Researcher: The target is a DUF1064 domain-containing protein, or possibly one domain of it: MIRAMVEYAVKDSETIAKLEKLAEEQAPRRTELKAFLNIEDETWYIIKPVAVRSGVYKKKTRFHRPGEEYLEVETENYVIRAKKETVWIRQLHEFCKEHINKPIAFKKFRPEGKSYKVIIAVELEEETL

The starting design is an 85-residue minibinder: MPEFDEREFRRVKREVAREAERRGIDADAVLEAFDIFLEWLKADPYSEEEKRRRFRRFQAAVREHGHLLQSPEARAYFVEQIFEQ

Here is the predicted structure of the unmutated complex.
Amino acid sequence: MIRAMVEYAVKDSETIAKLEKLAEEQAPRRTELKAFLNIEDETWYIIKPVAVRSGVYKKKTRFHRPGEEYLEVETENYVIRAKKETVWIRQLHEFCKEHINKPIAFKKFRPEGKSYKVIIAVELEEETL
Amino acid sequence: MPEFDEREFRRVKREVAREAERRGIDADAVLEAFDIFLEWLKADPYSEEEKRRRFRRFQAAVREHGHLLQSPEARAYFVEQIFEQ
Repeated sequence: MIRAMVEYAVKDSETIAKLEKLAEEQAPRRTELKAFLNIEDETWYIIKPVAVRSGVYKKKTRFHRPGEEYLEVETENYVIRAKKETVWIRQLHEFCKEHINKPIAFKKFRPEGKSYKVIIAVELEEETL
Repeated sequence: MPEFDEREFRRVKREVAREAERRGIDADAVLEAFDIFLEWLKADPYSEEEKRRRFRRFQAAVREHGHLLQSPEARAYFVEQIFEQ
């Protein structure tokens, strides 16, 4: 027997928390494993970004600890990721956010006299590929 | 999946390495990924059934994607993806 539901805007914080947890549990799960792409200095890469994301590491490795934030760019075949504090990933993430499903090229390098690395990036025409 | 005592752990590692060699996959890379996997498996109270399920996923992922373990960062990411499912 189907019960009629009362429709309303949810304002209760407990109910909102439950709905957010349920949404996380029902979110489409990644069923395809993509290759992690290590970005080498002074090397041009051509990619087509399909999504940009942020997140928080849940486990410890020699590269990160739980609680550290990361930024990630998903391409057709790869994932590019680094800690959010990293300058070059912030720049790449911002650039790719504006170029979803468009071919781009980028190069990571250290500017003279700096302790950090940056990205130079360009949008490509499809025929260039 | 064998029980997770030290003797079985060493036996399973040898089997993982031999399987990687038979498939032409870098055995050291697979063993490093496996060490990360085991560390995470031990860090939280997983049931024996959950441990076996995750191990089966690890094995299948290595068979299908073992060529993607080319760097230490790639190995950590690989293991992370197994635990997200």

How does it sit?

Modeller: All structures and binding effects here are computed, not measured in a laboratory. The binder's fourth helix lies across the target's Leu33, Phe36, Thr61, Arg62 and Phe63, mostly loop residues, and reaches strand residues Val79 and Arg81. Its third helix meets target Leu33 and Ala35, while binder Trp40 and Asp44 engage target Lys59. This design is the first reference.

Researcher: With D44S and E73Q, does the binder hold onto the target as well as before?

Modeller: No, it is predicted to hold far less well, with no reliable placement. Serine cannot keep the salt bridge from loop residue Asp44 to target Lys59. Glu73, on the fourth helix, lies against target Phe36 and Phe63 and hydrogen-bonds to Asn38; glutamine keeps its shape but lacks its charge. Either loss could be responsible.

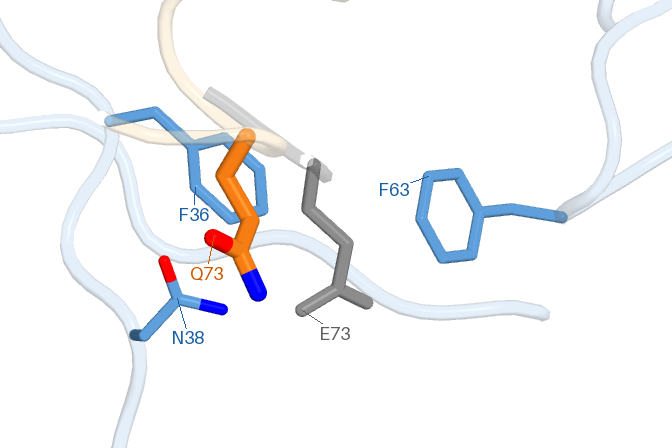
E73Q overlaid on the reference pose near target Phe36, Asn38 and Phe63, with the old side chain gray, the new one orange and target residues blue. These views use one predicted model apiece and draw its polar contacts as dashes; the description keeps to bonds found in a majority of the models.

Researcher: How does S71L with E73K stack up against the reference?

Modeller: Far behind in predicted binding, and its pose is uncertain. Binder Ser71, in a loop, and Glu73 both hydrogen-bond to target Asn38. Leucine's side chain cannot do that, and lysine reverses the charge, so the pair probably dismantles this polar anchor.

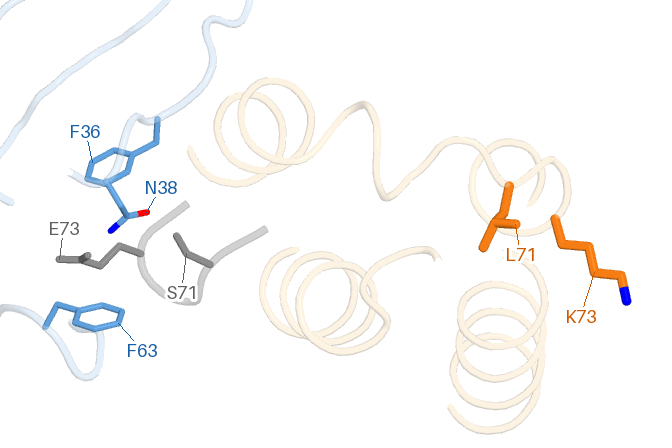
E73K and S71L overlaid on the reference pose, with target Phe36, Asn38 and Phe63.

Researcher: Do Y46W, H65Y, L68V and Q85L make it a weaker binder?

Modeller: Yes, weaker in the prediction. On the third helix, Tyr65 extends histidine's contact with target Leu33 to Lys34 and Ala35 and adds a backbone hydrogen bond, while Val68 still meets Ala35. Terminal Leu85 gains packing around target Glu32. But loop residue 46 loses its faint touch on target Lys59, binder Trp40 its hydrogen bond to target Lys60's backbone, and binder Ala76 and Phe78 their packing. Local gains seem to cost fit elsewhere.

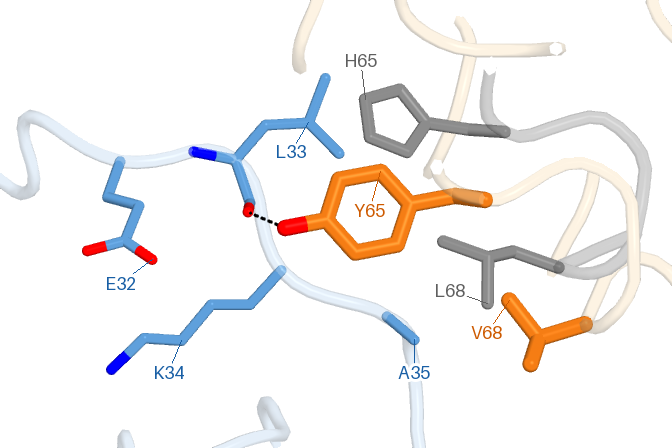
H65Y and L68V beside target Glu32, Leu33, Lys34 and Ala35.

Researcher: Does the variant with L68F and S71A keep its hold?

Modeller: No, the computed hold is much poorer, without a settled pose. Phenylalanine may be too bulky where Leu68 meets target Ala35, and alanine removes the hydroxyl that bonds to target Asn38.

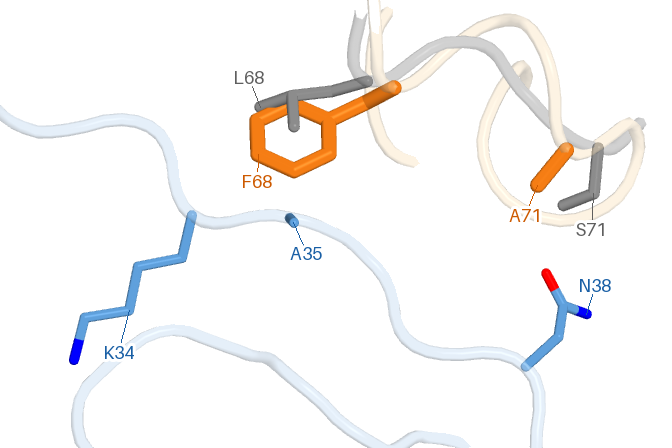
L68F and S71A overlaid on the reference pose, with target Lys34, Ala35 and Asn38.

Researcher: Where do P72T and F78W leave it against the reference?

Modeller: Behind, as modelled. Both fourth-helix positions keep their partners: target Arg62 and Phe63 for residue 72, Leu33 for residue 78. The contacts don't explain the drop, though proline's rigidity may help start the helix.

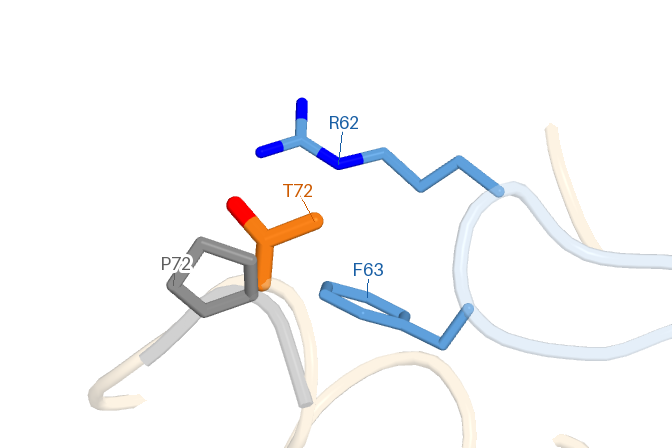
P72T beside target Arg62 and Phe63.

Researcher: Is binding weaker with E32A and Y77F?

Modeller: Yes, it is predicted to be weaker. Binder position 32, on the second helix, stays off the interface. On the fourth, Phe77 keeps tyrosine's contacts with target Phe36, Val79 and Arg81 and adds Ala35. Binder Glu80, Gln81 and Glu84 gain polar contacts, but Trp40 and Ser71 lose their hydrogen bonds and Pro72 leaves target Arg62. Removing the hydroxyl may shift the seating, though it isn't tested alone.

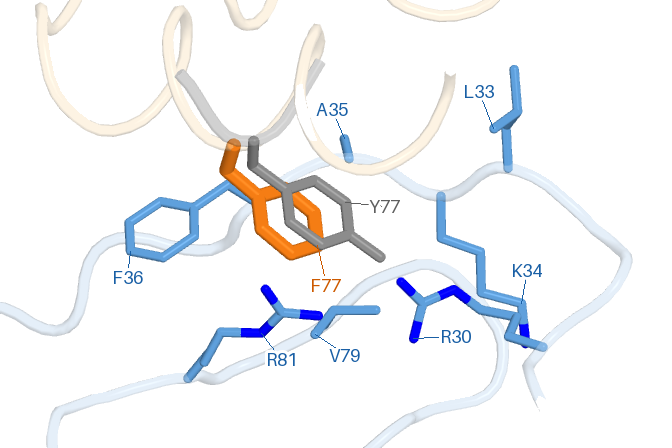
Y77F amid target residues including Ala35, Phe36, Val79 and Arg81.

Researcher: Does it hold as well with E32Q, D44E, H65S and L68M?

Modeller: No, far less well by prediction, and no dependable pose emerges. Glutamate keeps Asp44's charge but lengthens its reach toward target Lys59. Serine offers target Leu33 less surface than histidine, and methionine is floppier than leucine against target Ala35. Any of these could matter; binder position 32 has no contact to lose.

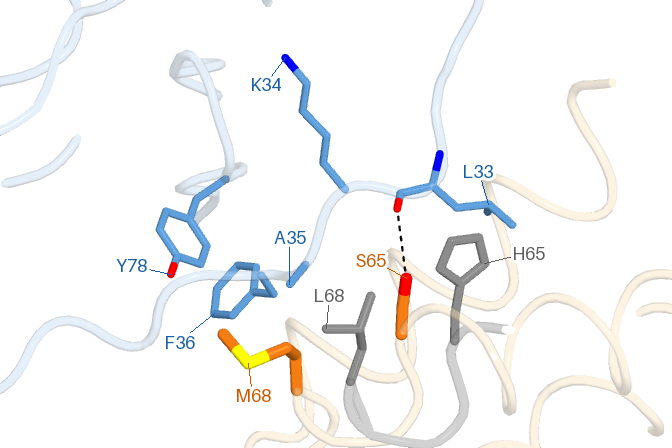
L68M and H65S near target Leu33, Lys34, Ala35, Phe36 and Tyr78.

Researcher: How does a variant with E15R, V16I, L31R and R57H compare?

Modeller: It comes out ahead in predicted binding and becomes the reference, carrying all four. Binder positions 15 and 16, on the first helix, and 31, on the second, make no lasting target contact. His57, on the third, newly grazes target Thr31. Elsewhere, binder His65 and Gln81 gain hydrogen bonds to the backbone of target Thr31 and Lys34 respectively, and Tyr77 reaches Lys34, while Ala76 loosens from target Thr61. The benefit looks indirect, perhaps from how the helices settle.

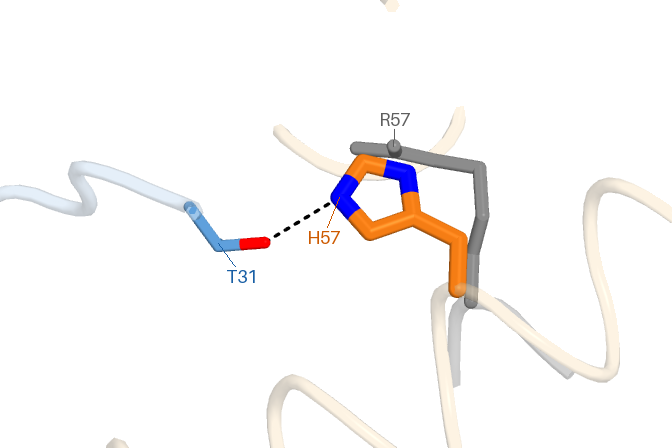
R57H beside target Thr31.

Researcher: Do L68E, E73P, F78I and I82L weaken binding?

Modeller: Yes, greatly in the model, which cannot place the binder convincingly. Glu68 puts a charge where leucine covers target Leu33 and Ala35, and Pro73 gives up the hydrogen bond to target Asn38. The replacements at 78 and 82 reshape the fourth helix's nonpolar surface beside target Leu33. Their effects can't be separated.

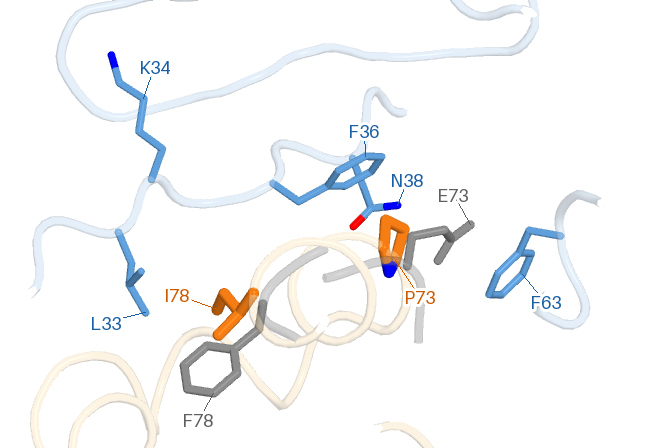
E73P and F78I overlaid on the reference pose, with target Leu33, Lys34, Phe36, Asn38 and Phe63.

Researcher: With A76S and Q81N, is the hold as good as the reference's?

Modeller: No, it is expected to be much worse. Both sit on the fourth helix. Ser76 only brushes target Thr61, as alanine does, and now Phe63. Asn81 still meets target Leu33 but loses the hydrogen bond to Lys34's backbone, plausibly because it is shorter than glutamine. The His65 bond to target Thr31 and the Tyr77 contact with target Lys34 also disappear.

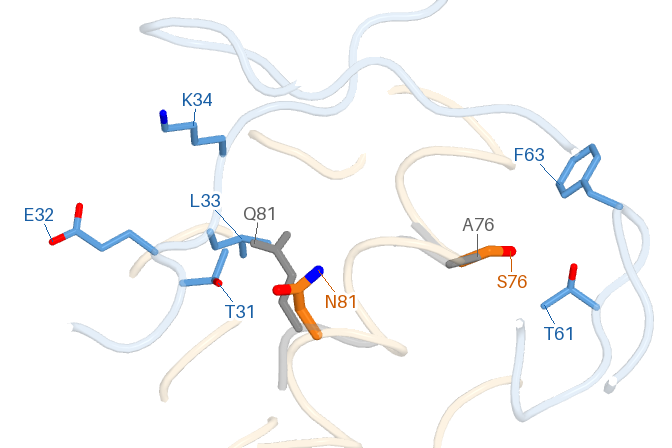
Q81N and A76S with target Thr31, Glu32, Leu33, Lys34, Thr61 and Phe63.

Researcher: How do H57I and E80Q stack up?

Modeller: Far behind the reference in computed binding, with no trustworthy pose. Binder His57 only skims target Thr31, whereas Glu80, on the fourth helix, forms a salt bridge with target Arg81. Neutral glutamine cannot, making it the likelier cause.

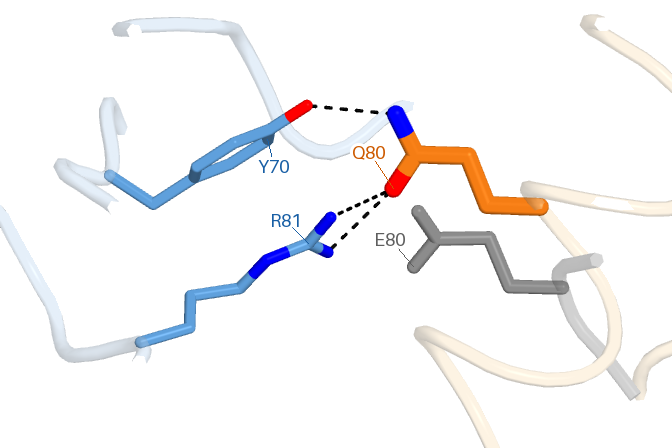
E80Q with target Tyr70 and Arg81.

Researcher: Is the binder weaker with Q70E and E80Q?

Modeller: Yes, predicted to be far weaker, again without a clear pose. Binder Gln70, in a loop, has no stable target contact, and an acid there doesn't compensate. The shared E80Q strengthens the inference that the bridge to target Arg81 matters.

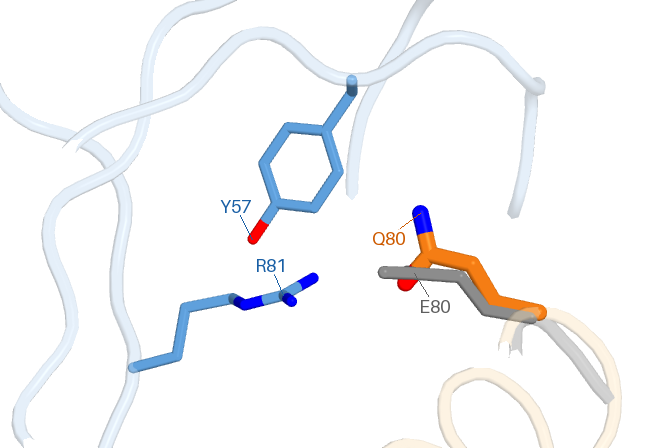
E80Q overlaid on the reference pose, with target Tyr57 and Arg81.

Researcher: Does its grip hold up with P72W and Q81M?

Modeller: No, the modelled grip is much poorer and the placement unresolved. Tryptophan may crowd target Arg62 and Phe63, where compact proline fits. Methionine could cover target Leu33 but lacks the amide Gln81 offers to target Lys34's backbone.

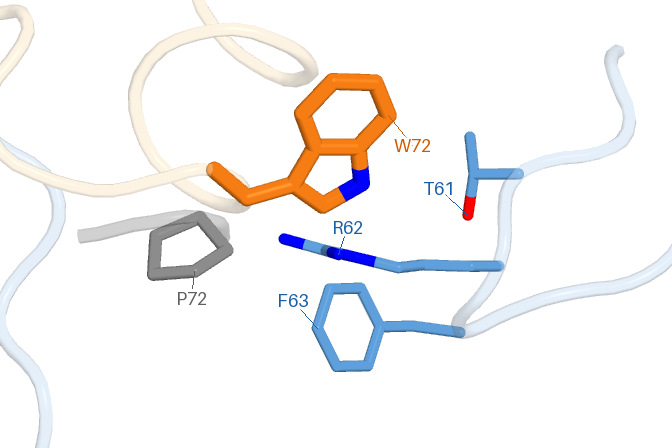
P72W overlaid on the reference pose, with target Thr61, Arg62 and Phe63.

Researcher: Where does E64R with H65Q stand?

Modeller: Ahead in predicted binding, so both enter the reference. On the third helix, Arg64 skims target Arg30 and Thr31 just as glutamate does. Gln65 trades histidine's contacts with target Thr31 for packing against Glu32 and a hydrogen bond to Leu33's backbone. Tyr65 makes that bond too in a weaker variant, so the slimmer, flexible amide may simply fit better. Arg64 could also contribute.

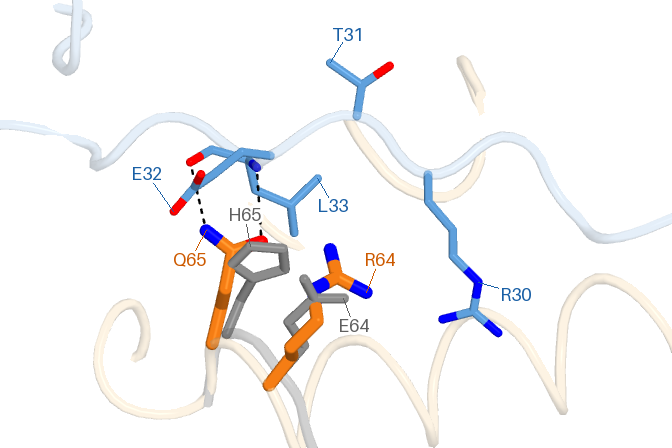
H65Q and E64R beside target Arg30, Thr31, Glu32 and Leu33.

Researcher: Do R10E and A76I make it a weaker binder?

Modeller: No, a stronger one by prediction, and both are carried forward. Binder position 10, on the first helix, stays clear of the target. Where Ala76 hardly reaches target Thr61, isoleucine nestles against both Thr61 and Phe63. Filling that space with nonpolar surface is the likely gain, though it isn't isolated.

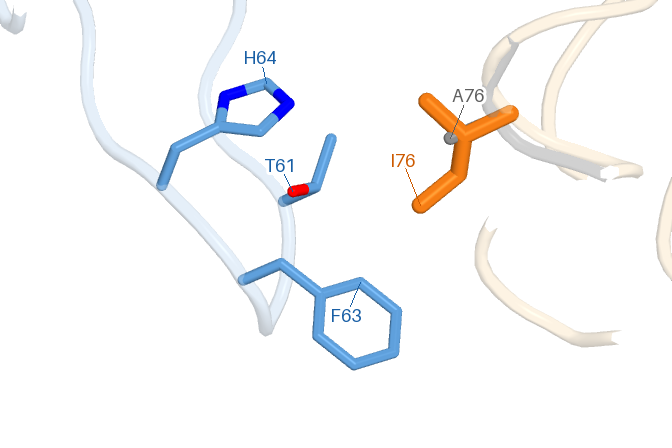
A76I beside target Thr61, Phe63 and His64.

Researcher: Does it hold on as well with R31L and Q70N?

Modeller: No, it is predicted to hold less well, so the reference stands. Neither binder position has a lasting target contact before or after, yet Tyr77 loses target Lys34. That contact first appears in the round introducing binder Arg31, which hints at an indirect role for it.

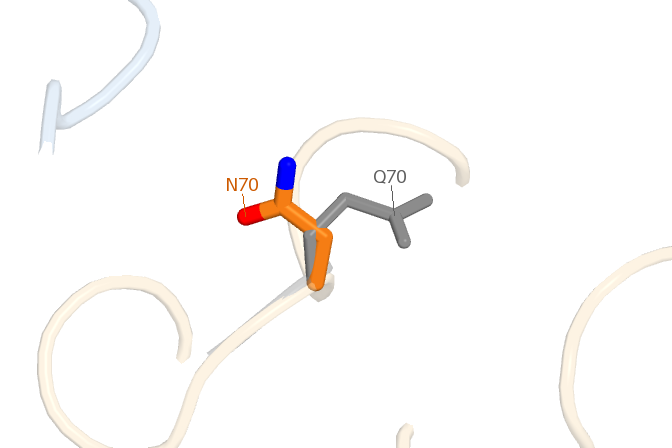
Q70N, with no target residue close enough to be drawn.

Researcher: Which design is best overall?

Modeller: The one combining R10E, E15R, V16I, L31R, R57H, E64R, H65Q and A76I: MPEFDEREFERVKRRIAREAERRGIDADAVREAFDIFLEWLKADPYSEEEKRRRFRHFQAAVRRQGHLLQSPEARIYFVEQIFEQ

Its predicted binding is far better than the starting design's, and its interface is modelled with confidence. It also shows a salt bridge from binder Arg56 to target Glu24, and a further hydrogen bond from binder Gln65 to target Glu32.

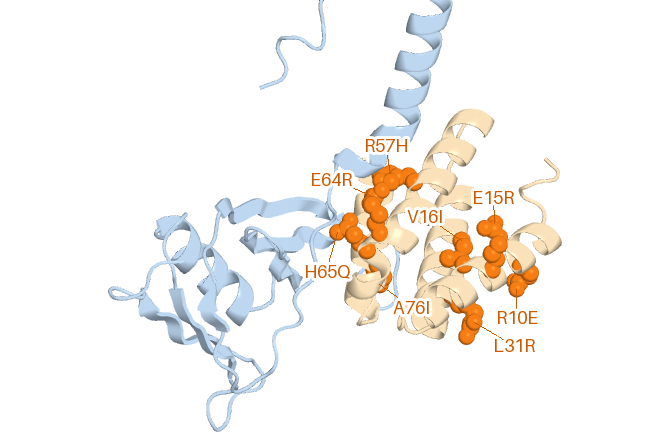
The final complex, with the target pale blue, the binder pale orange and side chains that differ from the start as orange spheres.

Researcher: What does this target want from a binder?

Modeller: The predictions favor a close-fitting nonpolar core with polar anchors around it. In the core, binder Leu68 and Phe78 cover target Leu33, Pro72 and Ile76 meet target Phe63, and Tyr77 spans target Lys34, Phe36, Val79 and Arg81. Around it, they favor binder acids at 44 and 80 for target Lys59 and Arg81, binder Ser71 and Glu73 for target Asn38, and binder glutamines at 65 and 81 to reach the backbone of target Leu33 and Lys34.

They disfavor removing those acids, replacing Glu73, shortening Gln81, or adding bulk at binder positions 68 and 72. Because replacements always come in groups, these individual preferences remain inferences. Extra contacts in one place can accompany losses in another, and residues away from the interface may affect the fit, so the whole interface needs judging after each replacement.